An arginine projects from a strand of the target, a DNA excision repair protein from Nocardiopsis (possibly a single domain of it), and both chains of an antibody Fv converge on it. All structures and binding outcomes described here are computed, and none is measured.

Target sequence: MTIWASDNRSGQVREALTMLLSQGVIDDFRIRPDEEFPFHVQVPAGLVPMTEHQAAHFALGATVAHFGRLARGGNGI

Starting Fv: VH: EVQLVQSGAEVKKPGASVKVSCKASGYTDAVSYMHWVRQAPGQGLEWIGGINPNTGKTKYRQKFQGRVTMTADTSTSTVYMELSSLRSEDTAVYYCARRVFIEEGDYSSTSIGVWGQGTLVTVSS VL: DVQVTQSPSSLSASVGDRVTITCRSSQSVDDSNGLIDFSWYLHKPGKAPQLLIYEASDRLSGVPDRFSGSGSGTDFTLTISSLQPEDFATYYCMQSTALSATFGQGTKVEIK

In silico complex, binder last:
């Protein structure tokens, strides 16, 4: 018997991007769920269109880097 | 849902400064960017500048660069706009406005969608 | 700074008329960045501006379907398919980023 876990990943990615926006790590984001690259993330270097999987990896890496900087007494403000 | 409440009307003489406050109430943490927009009598809407109140990052319209300072106090959920070297042309209603998420299901966008009530600043000799 | 030119500056119309307002931006809104950050506002005296359309063509929930937006690049249009008494107001387009905005000069829609 195969048990399928409910996939809530789009909502989790949205919440992670919202946190990064509030911290000034990203400048904006949009979600267009019916596109091949549904996550559109505005970073200082430009717009980066992403799949859900790419956006999840981006959000994780950016979160770790940002909080790693704060833990070392960085200039995250 | 966010409400923005601005400080009261001001009367100033040319050459003075004015500092207008904008206090956010409700849940304000989702979108942090705040904007200041003014409307002089008989004129259209004019963007002055914006601030990320969490980081203090600002951007000002070039016309106001050097005369405007925007600051934020996260402990009180308040942003401020100070305009110096006032002239009669600065007589206007000054609005603060907030970018908000616009969400339906998995769709998400942003735009400026919540405005304060406006603050009349009158500059007269 | 981005400049946005809006036309006409005013128009007179009757209830039931179709109204078209246009804006032109000095810089492409949907260039290589892929986001259309272009919005339309309704503004009545004594009230704060009200968002109608965002991302050029998306209607805010609760805005009647007689309001429609279109356009890309530098040219954008707001259409009101059949004016109602409550639609007499000044309309503004806006091009923005998270930290910046530029408004058109406004179009005052008056009753004929």
């Amino acid at each position: 018997m195969t048990i399928w876990a409910s996939d809530n990943r789009s909502g989790q990615v949205r919440e992670a991007l919202t946190m990064l926006l509030s911290q000034g790590v990203i400048d904006d984001f949009r979600i267009r769920p019916d596109e091949e690259f549904p996550f559109h993330v505005q970073v200082p270097a430009g717009l980066v269109p992403m799949t859900e999987h790419q956006a999840a990896h981006f959000a994780l890496g950016a979160t770790v880097a940002h909080f790693g900087r704060l833990a070392r007494g960085g200039n995250g403000i | 849902e966010v409400q923005l409440v601005q400080s009261g009307a001001e009367v100033k003489k040319p050459g003075a400064s004015v500092k207008v406050s904008c206090k956010a109430s409700g849940y304000t943490d989702a979108v942090s960017y705040m904007h200041w927009v003014r409307q002089a009598p008989g004129q259209g809407l004019e963007w002055i500048g914006g601030i990320n109140p969490n980081t203090g990052k600002t951007k000002y319209r070039q016309k106001f660069q050097g005369r405007v300072t925007m600051t934020a106090d996260t402990s009180t959920s308040t942003v401020y706009m100070e305009l110096s070297s006032l002239r009669s042309e600065d007589t206007a209603v000054y609005y603060c406005a907030r970018r908000v998420f616009i969400e339906e299901g998995d769709y998400s966008s942003t735009s400026i969608g919540v405005w304060g009530q406006g603050t009349l600043v009158t500059v007269s000799s | 700074d981005v400049q946005v030119t809006q036309s006409p500056s005013s128009l007179s119309a009757s209830v039931g008329d179709r109204v078209t307002i246009t804006c032109r931006s000095s810089q492409s809104v949907d260039d290589s960045n892929g986001l259309i950050d272009f919005s339309w506002y309704l503004h009545k005296p004594g009230k704060a501006p009200q968002l109608l359309i965002y991302e050029a063509s998306d209607r805010l929930s609760g805005v009647p379907d007689r309001f429609s937006g279109s356009g890309s690049g530098t040219d954008f249009t707001l259409t009101i398919s059949s004016l109602q008494p409550e639609d007499f107001a000044t309309y503004y387009c806006m091009q923005s980023t998270a930290l910046s905005a530029t408004f058109g000069q406004g179009t005052k829609v008056e009753i004929k």

Numbering is sequential along each chain. Binder residues are marked VH or VL, and unmarked residues belong to the target. The arginine, R30, initially forms salt bridges with VL D37 and VL E55. Its strand runs from acidic D27 and D28 through nonpolar F29 and I31 into a loop bearing R32 and P33, and a helix contributes R14 and L21. Each candidate is made from the best design so far, the parent.

VH F101V shrinks a CDR-H3 side chain that rests against L21 and F29. Introducing it is predicted to leave binding intact, and the parent stays. Valine only grazes L21, while VH Y33 gains contact with D27, perhaps offsetting the missing ring.

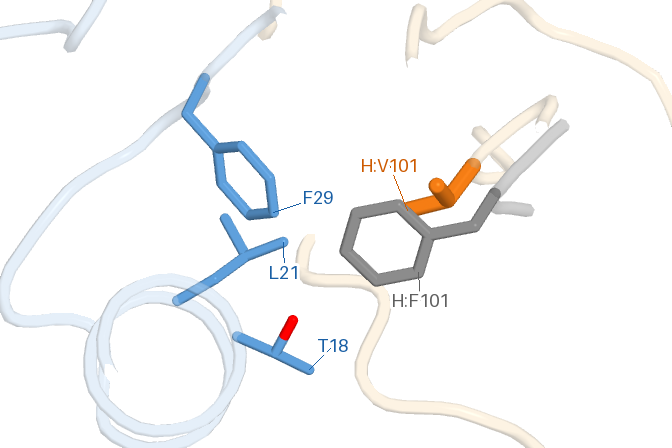
VH F101V beside T18, L21 and F29, with the old side chain gray, the new one orange and target residues blue. Dashes in these pictures mark polar contacts in a single prediction; the discussion ignores those that don't recur across predictions.

VL D58Y replaces a CDR-L2 aspartate that pairs with R32. Adding it should make computed binding no different, so it is not kept. Tyrosine finds no lasting partner, and R30 loses its links to VH T110 and VL D37. The aspartate may be dispensable because VL E55 also pairs with R32.

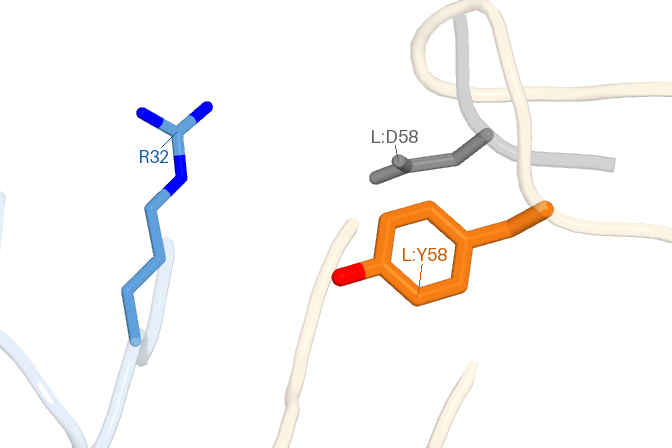
VL D58Y beside target R32.

VL A98K puts a long, positive side chain where a CDR-L3 alanine lies against D28. Swap it in and the Fv ends up a far weaker binder in the prediction, and the parent stands. No reliable pose emerges. Although lysine complements the charge of D28, there may be too little room for it.

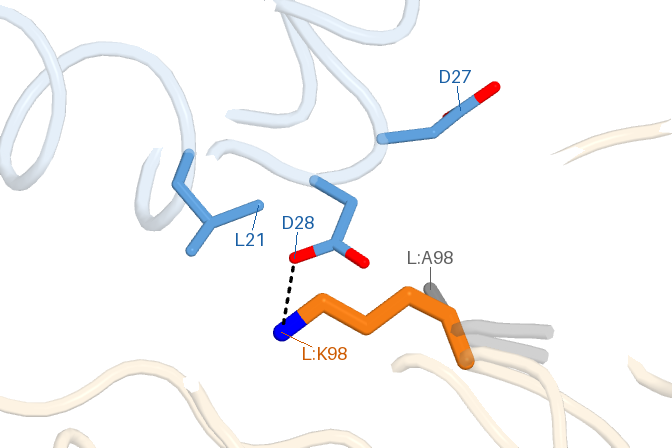
VL A98K with target L21, D27 and D28.

VL A98E places the opposite charge at the same contact with D28. Predicted engagement of the target wanes sharply, and alanine stays. Again the complex cannot be modelled with confidence. Since both charges fare badly, the position probably needs something small or uncharged.

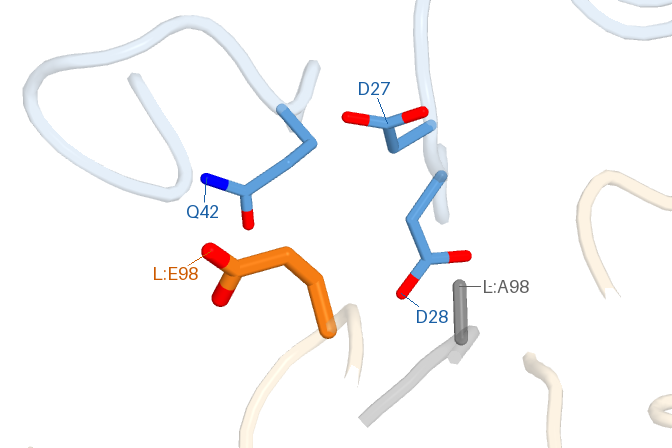
VL A98E with target D27, D28 and Q42.

VH T55L + VH S108E + VL E55G alters three loops. The threonine brushes Q23, G24 and I77, the serine lies against I31 and hydrogen-bonds with it backbone to backbone, and the glutamate bridges R30 and R32. Our model suggests that the combination greatly hinders recognition, and it is dropped. Removing an acid from beside two arginines is a plausible cause, but there is no trustworthy pose and no replacement is isolated.

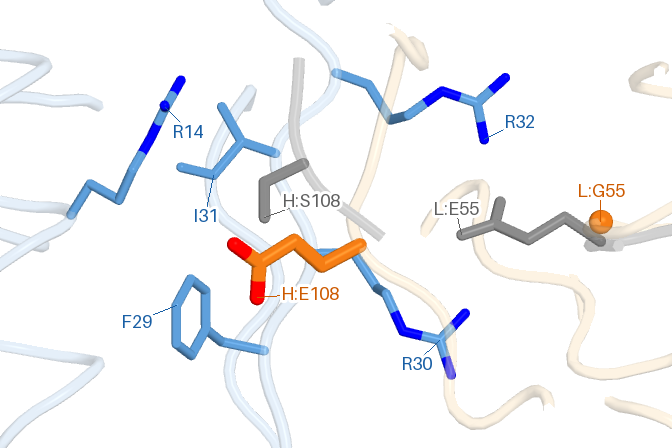
VH S108E + VL E55G laid onto the parent's pose, with R14, F29, R30, I31 and R32.

VH Y107R replaces a CDR-H3 tyrosine lying against R32 and P33. The thing to know about this replacement is that it strengthens the predicted interaction, making this candidate the parent. Arginine keeps both contacts despite sharing the charge of R32, and VL E55 now presses against R30. Meanwhile VH K57 loses its salt bridge to D27, and R30 its links to VH T110 and VL D37. These contacts do not readily explain the gain.

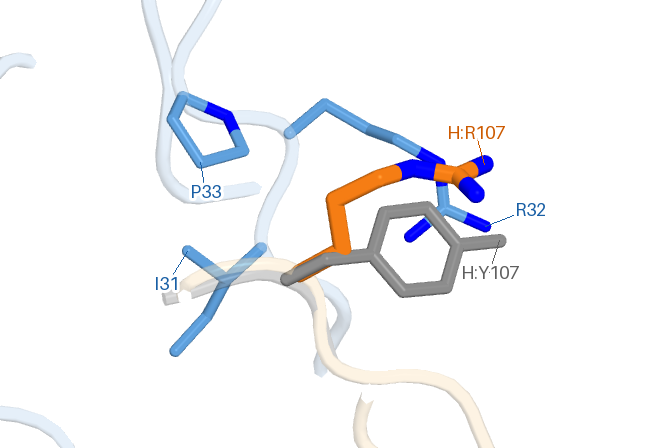
VH Y107R with target I31, R32 and P33.

VH N52R lengthens a CDR-H2 residue that has no stable contact with the target. Introducing it is predicted to lower binding greatly, so the parent is unchanged. Yet the arginine pairs with D27, lies against L21 and hydrogen-bonds to the backbone of L21 and I26, while VH V31 meets S22. Nothing in these apparently favorable contacts accounts for the loss.

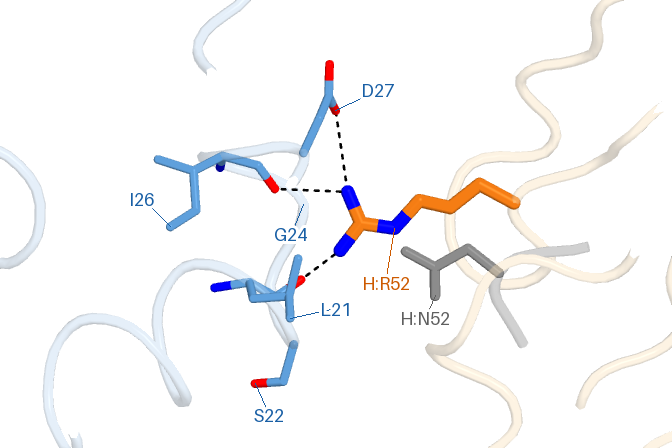
VH N52R with target L21, S22, G24, I26 and D27.

VL G34V adds a side chain where a CDR-L1 glycine skims Q42 and L47. This should make modelled binding tighter, and the candidate becomes the parent. Valine settles against Q42, and VH F101 gains contact with L21. The branched side chain may fill spare space or steady a flexible loop.

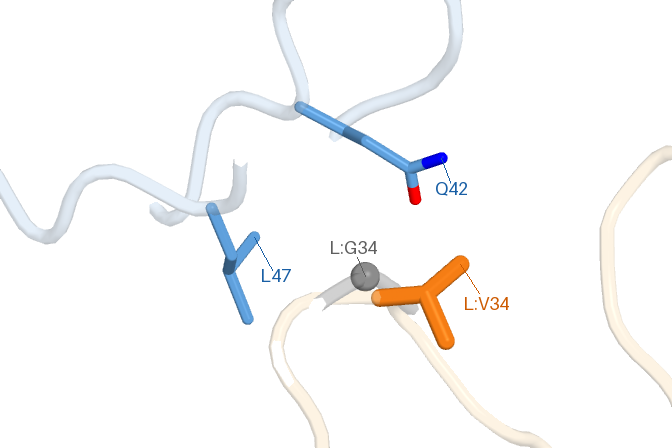
VL G34V with target Q42 and L47.

VL N33S + VL V34T + VL E55Y changes an asparagine whose backbone bonds to that of L47, the valine against Q42, and the glutamate between R30 and R32. With these swapped in, the Fv is expected to bind much like the parent, which is retained. Serine preserves the L47 bond, and both its backbone and the threonine hydrogen-bond to Q42. Tyrosine lies along both arginines and hydrogen-bonds to E35. Together these contacts may repay the lost salt bridges.

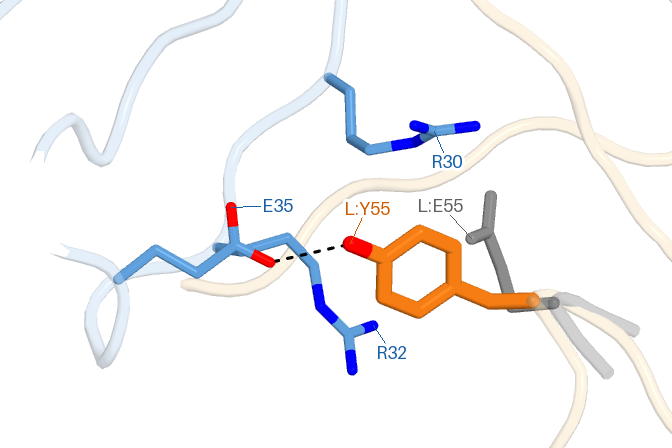
VL E55Y with target R30, R32 and E35.

In VH A30H + VH R107Q + VL L35H, the outgoing alanine grazes T18 and S22, and the arginine rests on R32 and P33. The leucine nestles among D28, F29, R30 and L47, its backbone bonded to Q42. Computed engagement falls steeply, and the candidate is set aside. VH H30 only brushes S22, and VH Q107 keeps its packing. VL H35 hydrogen-bonds to D28 but no longer packs against it or F29, and VL I36 loses a backbone bond to R30. A polar ring may suit the leucine's niche poorly, though the three effects cannot be separated.

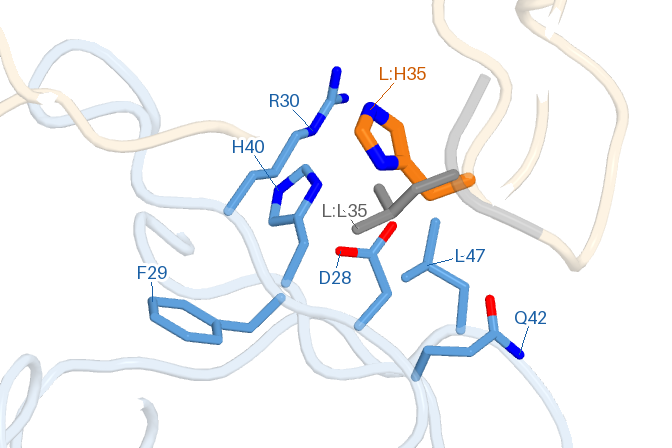
VL L35H with target D28, F29, R30, H40, Q42 and L47.

VH N52R + VH D106E + VH S108V revisits the uninvolved asparagine, along with an aspartate against P33 and the serine bonded to I31. Our model suggests that this set enhances recognition, and all three pass into the new parent. Arginine again reaches D27 and the backbone of L21 and I26, and glutamate stays against P33. Valine keeps the I31 contacts and adds a backbone hydrogen bond to R32, although R30 loses its links to VL I36 and VL E55. Valine's preference for extended backbone may help, but the gain belongs to the set. Given its earlier result alone, VH N52R appears to depend on context.

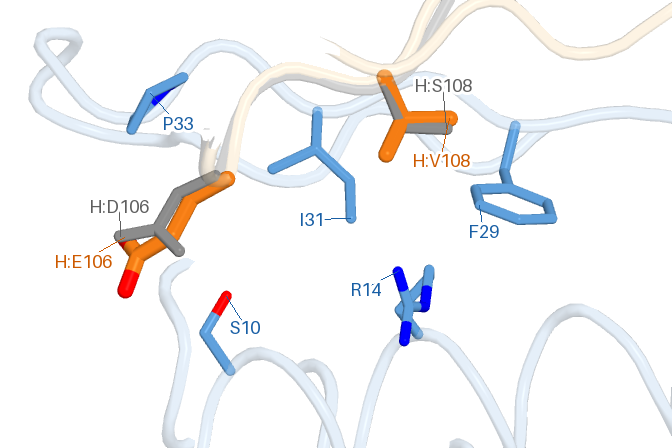
VH S108V + VH D106E with target S10, R14, F29, I31 and P33.

VH A30T enlarges a CDR-H1 alanine that now makes no consistent contact. The point to note is that it leaves the predicted interaction alone, and it is not adopted. Threonine merely skims S22, probably too lightly to matter.

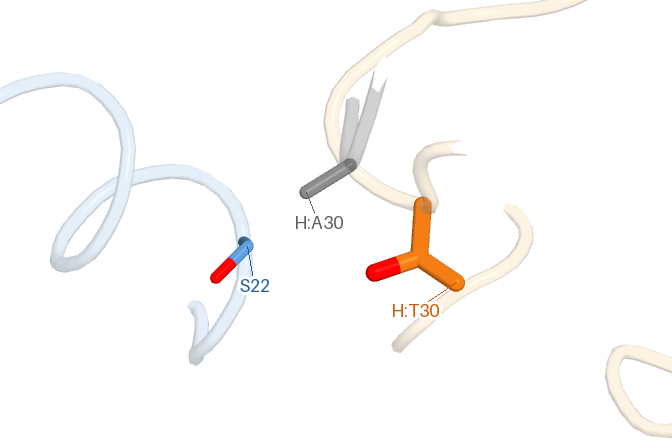
VH A30T beside target S22.

VL F38L trims a CDR-L1 residue with no regular partner on the target. Introducing it is expected to leave binding intact, and the parent remains. Leucine is equally uninvolved, which likely explains the tolerance.

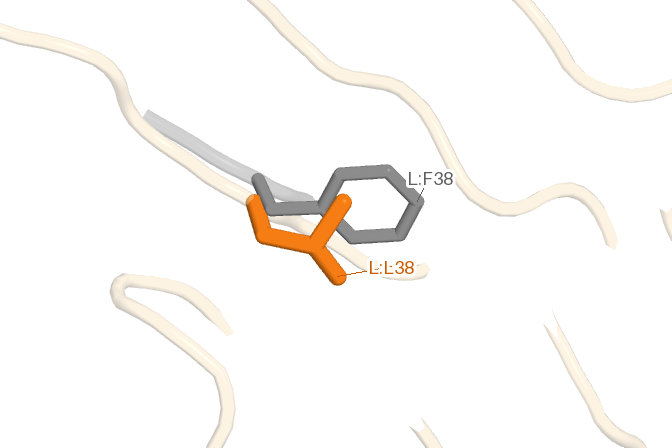
VL F38L, with no target residue near enough to draw.

VL S32P puts a rigid residue in place of a serine that grazes L47. Adding it should make computed binding no different, and serine is kept. Proline touches L47 just as lightly. Contacts shift in CDR-H3, where VH R99 loses its salt bridge to D28 while VH F101 meets T18 and VH V108 meets F29, changes that may cancel.

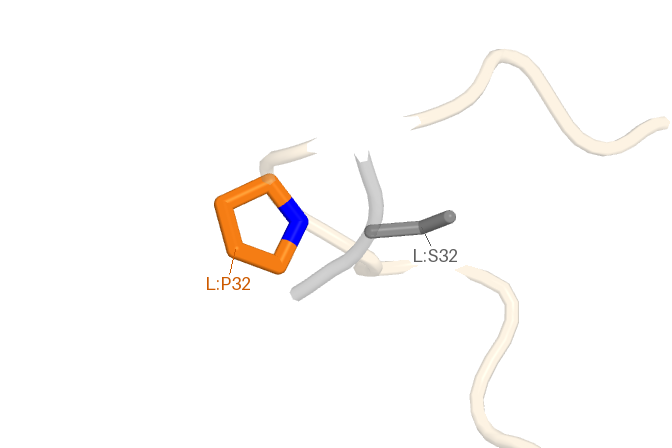
VL S32P, with no target residue near enough to draw.

VH V108A + VL L35G + VL E55D shortens the valine against I31, the leucine among D28, F29, R30 and L47, and the glutamate paired with R32. Swap these in and the modelled Fv ends up a far weaker binder, so the parent holds. Alanine retains the I31 contacts but loses the bond to R32, and aspartate keeps its salt bridge. Glycine keeps only the backbone bond to Q42. VL V34 also parts from Q42, and VH R99 from D28. Lost leucine packing is a likely contributor, though it is not tested alone.

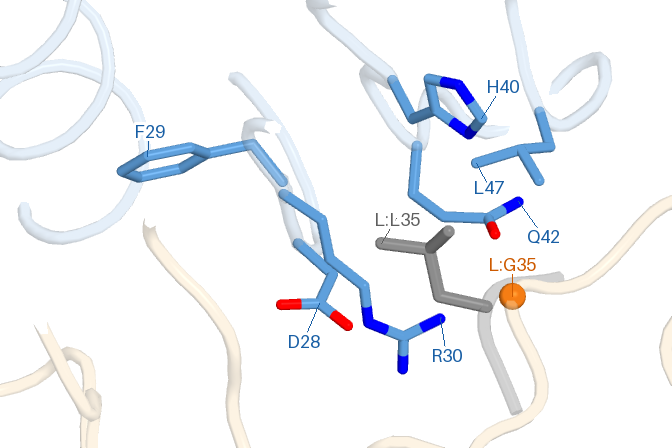
VL L35G with target D28, F29, R30, H40, Q42 and L47.

The best design overall carries VH N52R + VH D106E + VH Y107R + VH S108V + VL G34V. It is predicted to bind far better than the starting Fv, through a confidently modelled interface.

Final Fv: VH: EVQLVQSGAEVKKPGASVKVSCKASGYTDAVSYMHWVRQAPGQGLEWIGGIRPNTGKTKYRQKFQGRVTMTADTSTSTVYMELSSLRSEDTAVYYCARRVFIEEGERVSTSIGVWGQGTLVTVSS VL: DVQVTQSPSSLSASVGDRVTITCRSSQSVDDSNVLIDFSWYLHKPGKAPQLLIYEASDRLSGVPDRFSGSGSGTDFTLTISSLQPEDFATYYCMQSTALSATFGQGTKVEIK

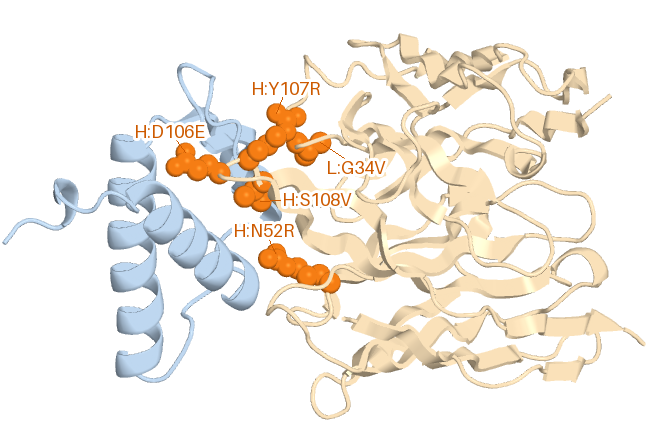
The whole final complex, with the target pale blue, the binder pale orange and side chains that differ from the start as orange spheres.

The predictions favor a binder that meets this target's strands with backbone hydrogen bonds and close packing. In CDR-L1, that means a backbone bond from VL 33 to L47, a small branched residue at VL 34 against Q42, and probably leucine at VL 35. In CDR-H3, they favor arginine over tyrosine at VH 107, against R32 and P33. Valine at VH 108, paired with I31, is favored together with glutamate at VH 106 and arginine at VH 52. Complementary charges surround these contacts, with VH R52 facing D27, VH R99 facing D28, VH E103 facing R14 and VL E55 facing R32.

The same predictions tolerate the single replacements tried at VH 30, VH 101, VL 32, VL 38 and VL 58. They disfavor long, charged residues at VL 98, VH N52R by itself, and combinations that give up the leucine at VL 35 or reduce VL 55 to glycine.